The target is IL1511, a small protein of the UPF0434 family from Idiomarina loihiensis. Its binding site centers on a short hydrophobic strand, flanked by loops and helical segments that carry both nonpolar and charged side chains.

Target sequence: MAIDKTTLAILACPKCKGKLTYYADKDELVCRGERLAYPIDENIPVLIADKARELSSEELEKVPS

The starting design is an 82-residue minibinder: MKLRFKRVIVVDLNTGKVLDEDGDIMMSDREAFREALRFARENGLTTLFIAEEVINGIPYAAYIHRAKDGRWIAIRFEIAPN

Backbone model:
Amino acid sequence: MAIDKTTLAILACPKCKGKLTYYADKDELVCRGERLAYPIDENIPVLIADKARELSSEELEKVPS
Amino acid sequence: MKLRFKRVIVVDLNTGKVLDEDGDIMMSDREAFREALRFARENGLTTLFIAEEVINGIPYAAYIHRAKDGRWIAIRFEIAPN
């Protein structure tokens, strides 16, 4: 995992304040509620909605609940 | 869509005190990122994450830093409409 679990626990989706899940396939932080994946740039999470990509239903199935 | 930023505000998040402010500048995402990293390097800070914040209805991109002494320092770039 590129981001440590303690750090991940303090981060929240900027849109809904929901929990973020690490998506290892793309090295992203996923908000399942918004279906958005936030990038990690040089080990720095980027929690800005305009920088996020939308997840397909197929990709969402791959992200841990 | 690329983000554009104006104004930069440096804030101690523990106290809410504005440490520095520079207005009426326009910069790209890339320039803001580099400026935030330069600030961190010059002040011995570690950049933890970047987040969108809305303050009095105004959206900002905030670069959140942690000092060894426990201070939380935000460098806020006001998001400009394009």

The binder's third strand pairs with the target strand, with binder I50 and E52 making backbone hydrogen bonds to the stretch from target P45 to L47. Nonpolar binder side chains cover target I10, L11, I44, V46 and I48, while the binder's first helix reaches target E42 and K51. Each candidate is compared with its parent, the best design up to that point. All structures and effects come from computational assessment of the interface, not from laboratory measurement.

## Candidate 1: D29E + T47L

With D29E + T47L, the design is predicted to bind far more tightly. Binder E29, in the first helix, keeps the salt bridge to target K51 with a longer side chain. Binder L47, in the third strand, rests against target I44 as threonine did, while binder I50 loses contact with target I48. Leucine plausibly suits the nonpolar I44 better, and glutamate may reach the lysine more easily, but their contributions cannot be separated. This candidate becomes the parent.

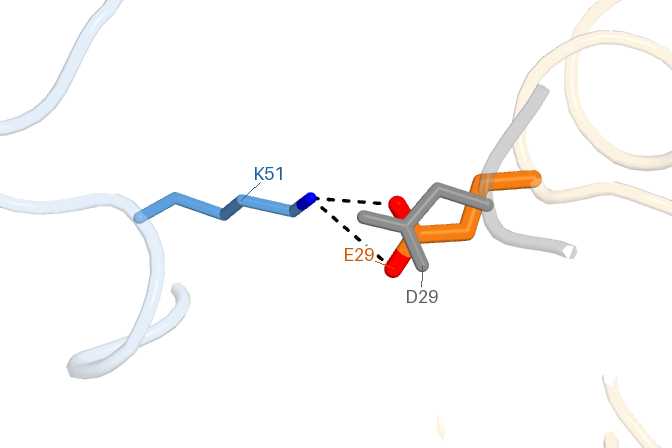
D29E is shown beside target K51, with the old side chain in gray, the new one in orange and the target residue in blue. Throughout, dashed lines are the polar contacts of just the one model drawn; the text goes by what most predictions agree on, which may be fewer bonds.

## Candidate 2: F33I + R76F

F33I + R76F ranks worse and is set aside. In the parent, binder F33 extends from the first helix across target D41, E42 and I44, whereas isoleucine only grazes D41 and I44. Binder position 76, in the fifth strand, has no lasting target contact in either form. Loss of the broad aromatic ring is a likely cost, which new contacts from binder L3 and I50 to target I48 apparently do not offset.

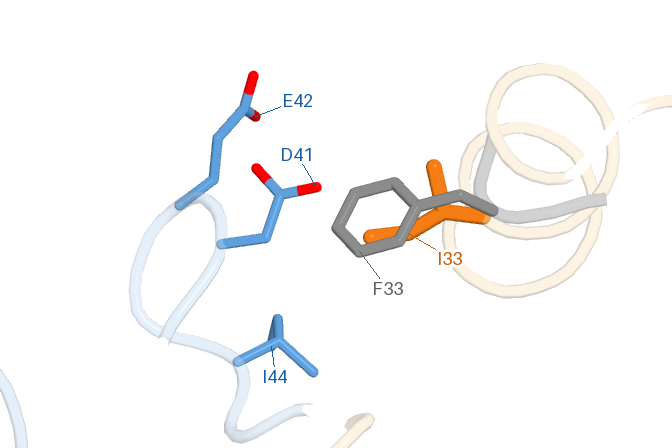
F33I is shown with target D41, E42 and I44.

## Candidate 3: F39M + W72F + F77Y

The predicted effect of F39M + W72F + F77Y is negative, so the parent stays. Binder F72, in the fifth strand, meets target I10 as tryptophan did, and positions 39 and 77 remain off the interface. Binder I50 loses target V46, although binder R34 gains a salt bridge to target E42 and binder F49 reaches target I10 and L47. These mixed changes offer no clear explanation.

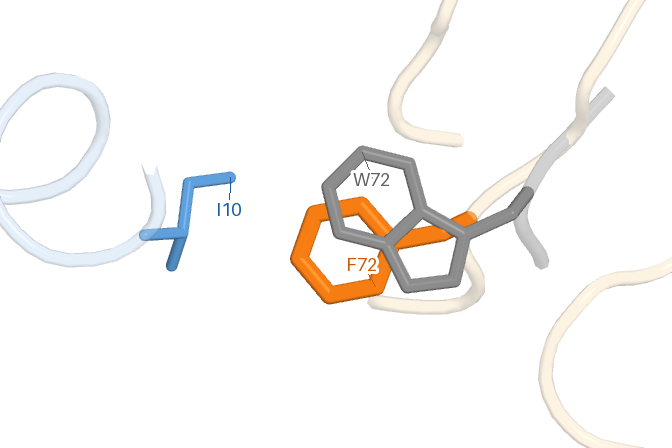
W72F is shown next to target I10.

## Candidate 4: R34H

R34H leaves the ranking essentially unchanged and is not kept. Arginine at this first-helix position has no stable partner on the target. Histidine forms a hydrogen bond to target E42, and binder F49 picks up target L47. An added polar contact need not help, perhaps because it competes with hydrogen bonds to water.

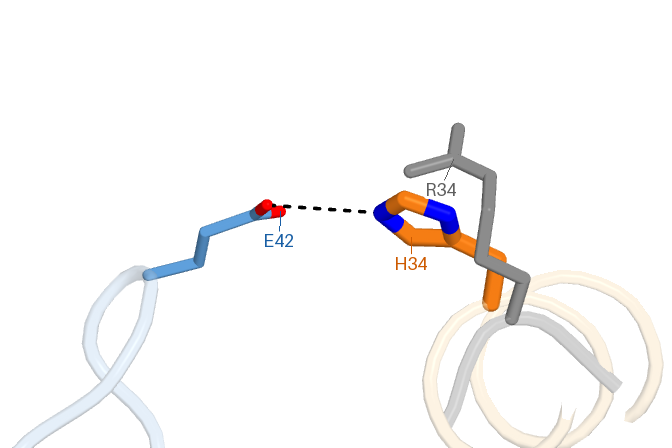
R34H is shown with target E42.

## Candidate 5: M26P + R30L + R34K

M26P + R30L + R34K is probably less likely to bind, by the model, and the parent is retained. Binder R30, in the first helix, forms salt bridges with target D41 and E42, which leucine cannot replace. Loop position 26 and helix position 34 make no persistent target contact before or after. Removing a positive charge from beside this acidic loop is a plausible cause, though proline could also affect the binder's backbone.

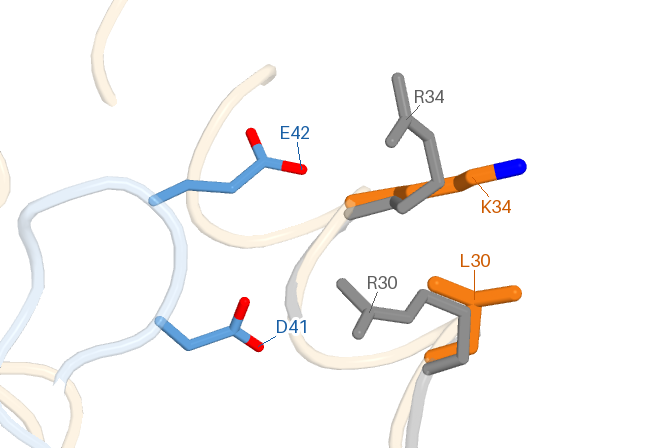
R30L and R34K are shown with target D41 and E42.

## Candidate 6: F49I + E52F

F49I + E52F ranks far worse and is dropped. Both swaps lie in the pairing strand. In the parent, binder F49 covers target L11 and P45, while binder E52 pairs with the backbone of target L47, lies against I48 and hydrogen-bonds to the backbone of A49. The candidate cannot be placed reliably on the target, so its contacts cannot show which swap is responsible.

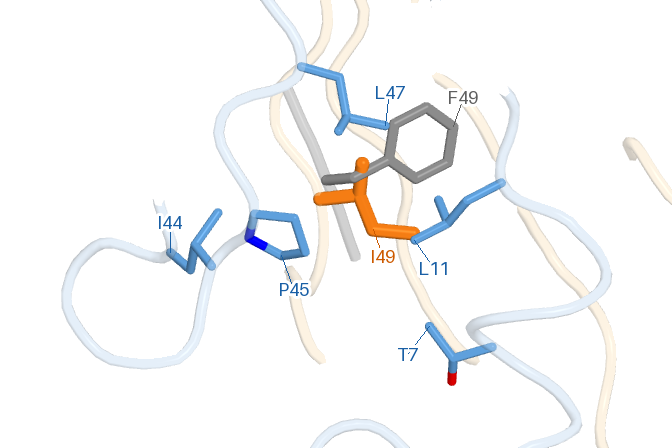
F49I is shown among target T7, L11, I44, P45 and L47.

## Candidate 7: R34Y + E52L

R34Y + E52L is expected to hurt greatly, and the parent stands. Tyrosine replaces a binder arginine that has no regular target contact, and leucine removes the carboxylate that bonds to the backbone of target A49. The model finds no dependable bound arrangement, leaving open whether one swap or the combination is at fault.

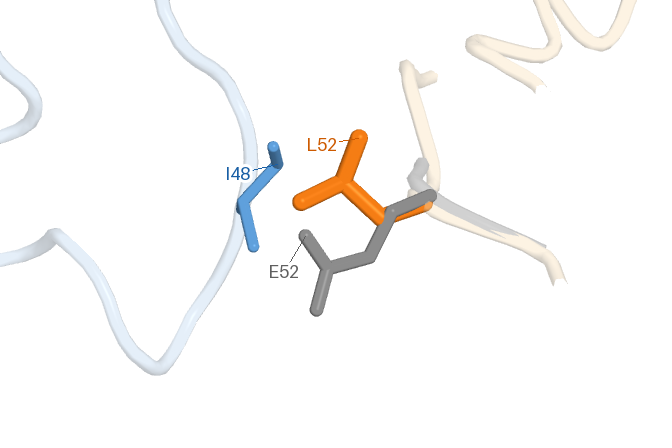
E52L is shown near target I48, with the old binder laid onto the new pose.

## Candidate 8: F33V + A51V + E52Y

The design carrying F33V + A51V + E52Y is predicted to bind more weakly and is not taken forward. Binder V33 loses the ring's contacts with target D41, E42 and I44. In the strand, binder V51 sits more firmly against target L47 than alanine did. Binder Y52 preserves the backbone pairing and the contact with target I48, but not the bond to A49. As in candidate 2, shrinking F33 accompanies a decline, although neither case isolates it.

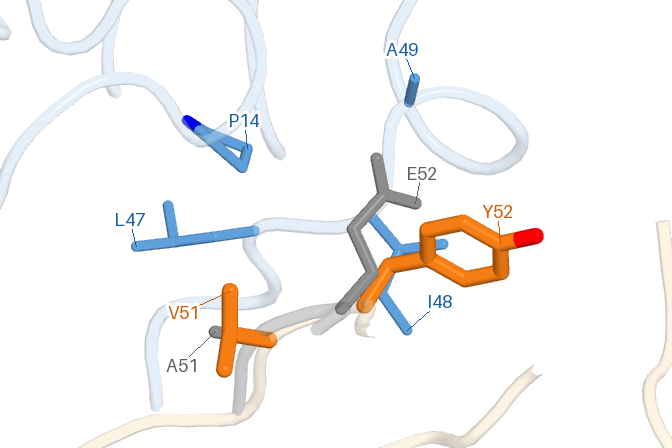
E52Y and A51V are shown with target P14, L47, I48 and A49.

## Candidate 9: I50M + E52V

I50M + E52V has a strongly negative predicted effect and is discarded. Binder M50 retains the backbone bonds to target P45 and L47 and the contact with V46, but loses I44. Binder V52 still touches target I48 while giving up the hydrogen bonds to L47 and A49. Binder F49 and A51 gain contact with target L47. Flexible methionine may fill the center of the site less well than branched isoleucine, and the shortened strand pairing may compound this.

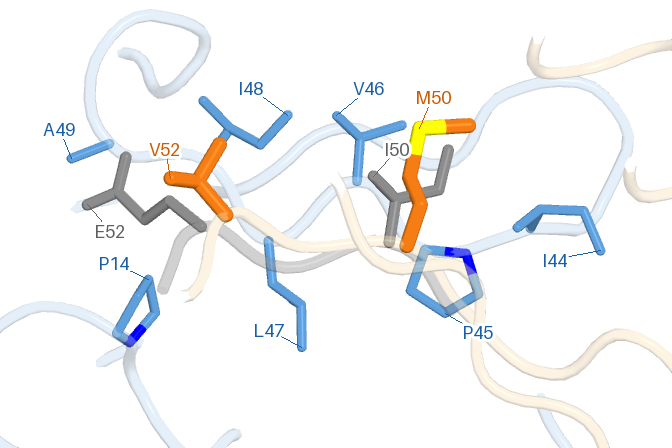
I50M and E52V are shown with target P14 and the stretch from I44 to A49.

## Candidate 10: V8R + W72F + R76F

V8R + W72F + R76F ranks about level with the parent, which is kept. Binder positions 8 and 76, in the first and fifth strands, stay clear of the target, and F72 only brushes target I10, where tryptophan made fuller contact. Meanwhile, binder M1 meets target D50, and binder L3 meets target I48 and K51. Either these shifts balance or they matter little. R76F is tolerated here, which points further toward F33I as the liability in candidate 2.

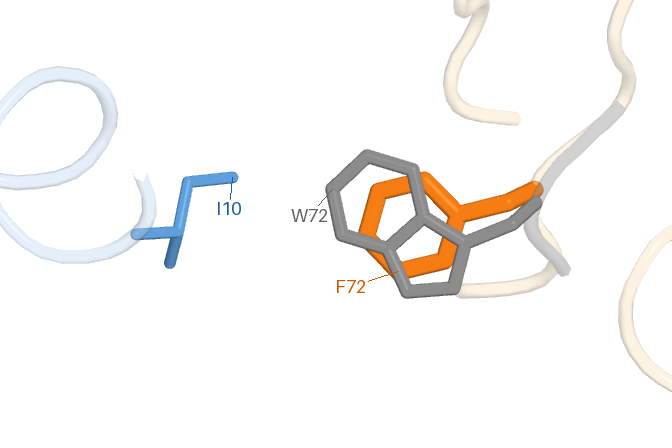
W72F is shown alongside target I10.

## Candidate 11: E29Q + L47W + E52F

By the model, E29Q + L47W + E52F is far less likely to bind, and none of the swaps is kept. Glutamine removes the charge that pairs with target K51, tryptophan adds bulk beside target I44, and phenylalanine cannot make the side-chain bond to target A49. Any of these could contribute, but no trustworthy pose emerges to distinguish them.

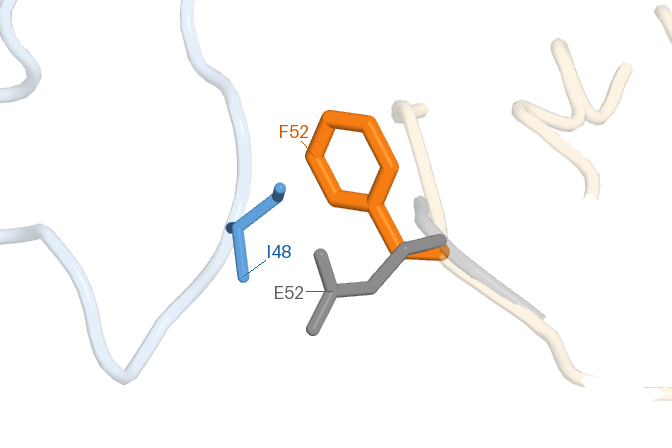
E52F is shown near target I48, with the old binder superimposed on the new pose.

## Candidate 12: E52L

E52L alone is predicted to bind more tightly and becomes the parent. Binder L52 keeps the contact with target I48 but loses the hydrogen bonds to target L47 and A49, while binder F49 gains contact with target L47. Leucine's fit against the nonpolar I48 may compensate for the lost bonds. The result also implies that the decline in candidate 7 stems from R34Y, alone or in combination with E52L.

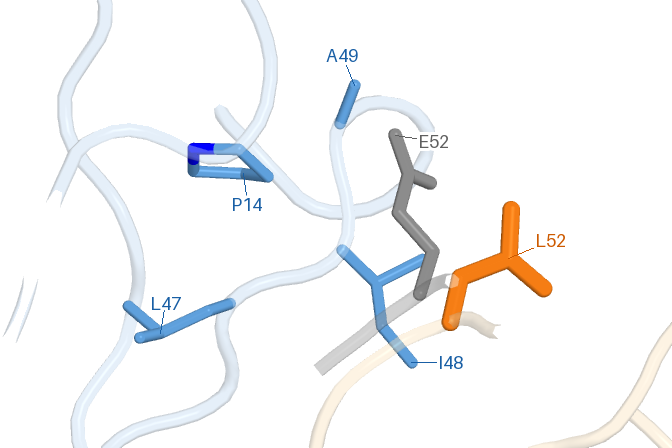
E52L is shown with target P14, L47, I48 and A49.

## Candidate 13: M1S

The predicted effect of M1S is neutral, and the parent is unchanged. At the binder's N-terminus, M1 leans on target D50 and makes a backbone hydrogen bond with target K51, while serine holds neither contact. Binder W72 also loses target I10, but binder L3 reaches target K51 and binder R30 gains a salt bridge to target D41. The terminal methionine appears dispensable.

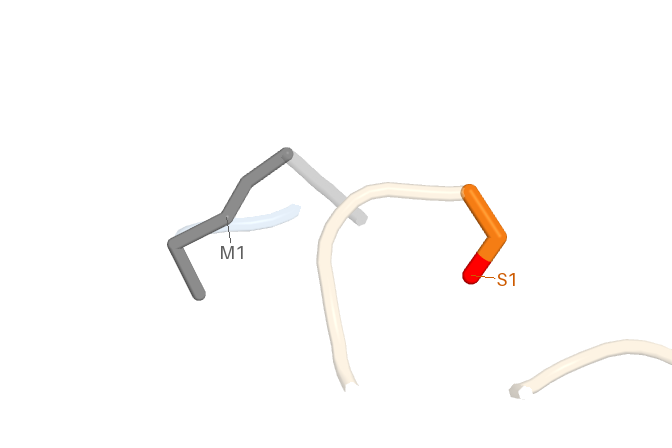
M1S is shown with the old binder laid onto the new pose and no target residue close enough to draw.

## Candidate 14: M1S + K2N + W72F

M1S + K2N + W72F ranks slightly better, and all three swaps carry forward. Binder S1 only skims target K51 in place of methionine's contacts with D50 and K51. Position 2 remains unengaged, and binder F72 lacks tryptophan's steady contact with target I10. These losses do not explain the small gain.

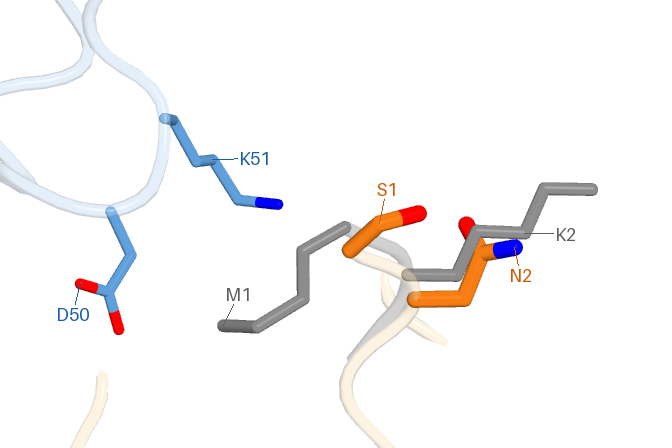
M1S and K2N are shown with target D50 and K51.

## Candidate 15: L37K + A51T + L52E

L37K + A51T + L52E is expected to help, and the swaps are adopted. In the first helix, binder L37 scarcely reaches target E42, whereas K37 forms a salt bridge with it. Binder T51 turns alanine's glancing contact with target L47 into a firm one. The restored binder E52 recovers its hydrogen bonds to target L47 and A49 and lies against P14 and I48.

Elsewhere, binder S1 gains a backbone hydrogen bond with target D50, binder L3 and F49 reach target I48 and I10 respectively, and binder F33 loses target D41. Because leucine outranks glutamate in candidate 12, the gain plausibly comes from K37, T51 or the way they combine with E52, though no swap is isolated.

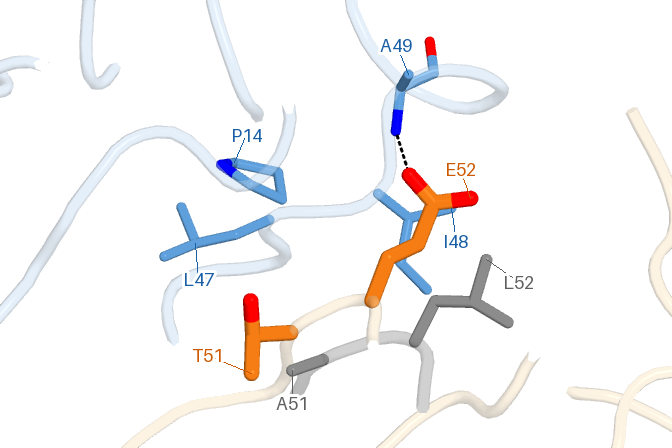
L52E and A51T are shown with target P14, L47, I48 and A49.

## The resulting design

Candidate 15 is the best of the series and ranks far better than the start, with a confidently predicted interface. Its net swaps are M1S + K2N + D29E + L37K + T47L + A51T + W72F.

Final sequence: SNLRFKRVIVVDLNTGKVLDEDGDIMMSEREAFREAKRFARENGLTLLFITEEVINGIPYAAYIHRAKDGRFIAIRFEIAPN

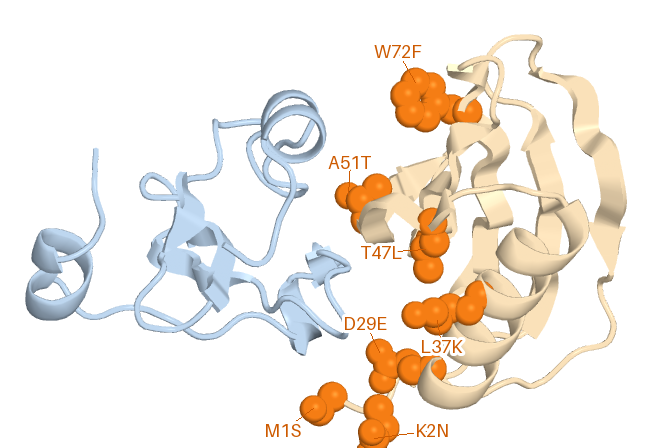
The whole final complex is shown with the target in pale blue, the binder in pale orange and the side chains that differ from the start as orange spheres.

## What the target wants from a binder

The predictions favor a binder strand that pairs with the backbone of target P45 and L47 and covers the surrounding nonpolar surface. In the best design, binder L47 meets target I44, aromatic F49 spans target I10, L11 and P45, branched I50 covers target I44, V46 and I48, and small T51 meets target L47. Binder position 52 accepts either leucine for nonpolar contact or glutamate for added hydrogen bonds.

On the binder's first helix, the favored pattern is an aromatic ring at 33 over target E42 and I44, glutamate at 29 opposite target K51, and positive side chains at 30 and 37 near the acidic target loop. Binder position 1 is tolerant, and 72 can be tryptophan or phenylalanine.

The predictions argue against smaller residues at binder position 33, aromatics at 52 and tyrosine at 34. They also suggest caution with F49I, I50M, E52V, L47W and loss of charge at 29 or 30. Each of these warnings rests on combined swaps, so the cost of any single one remains an inference.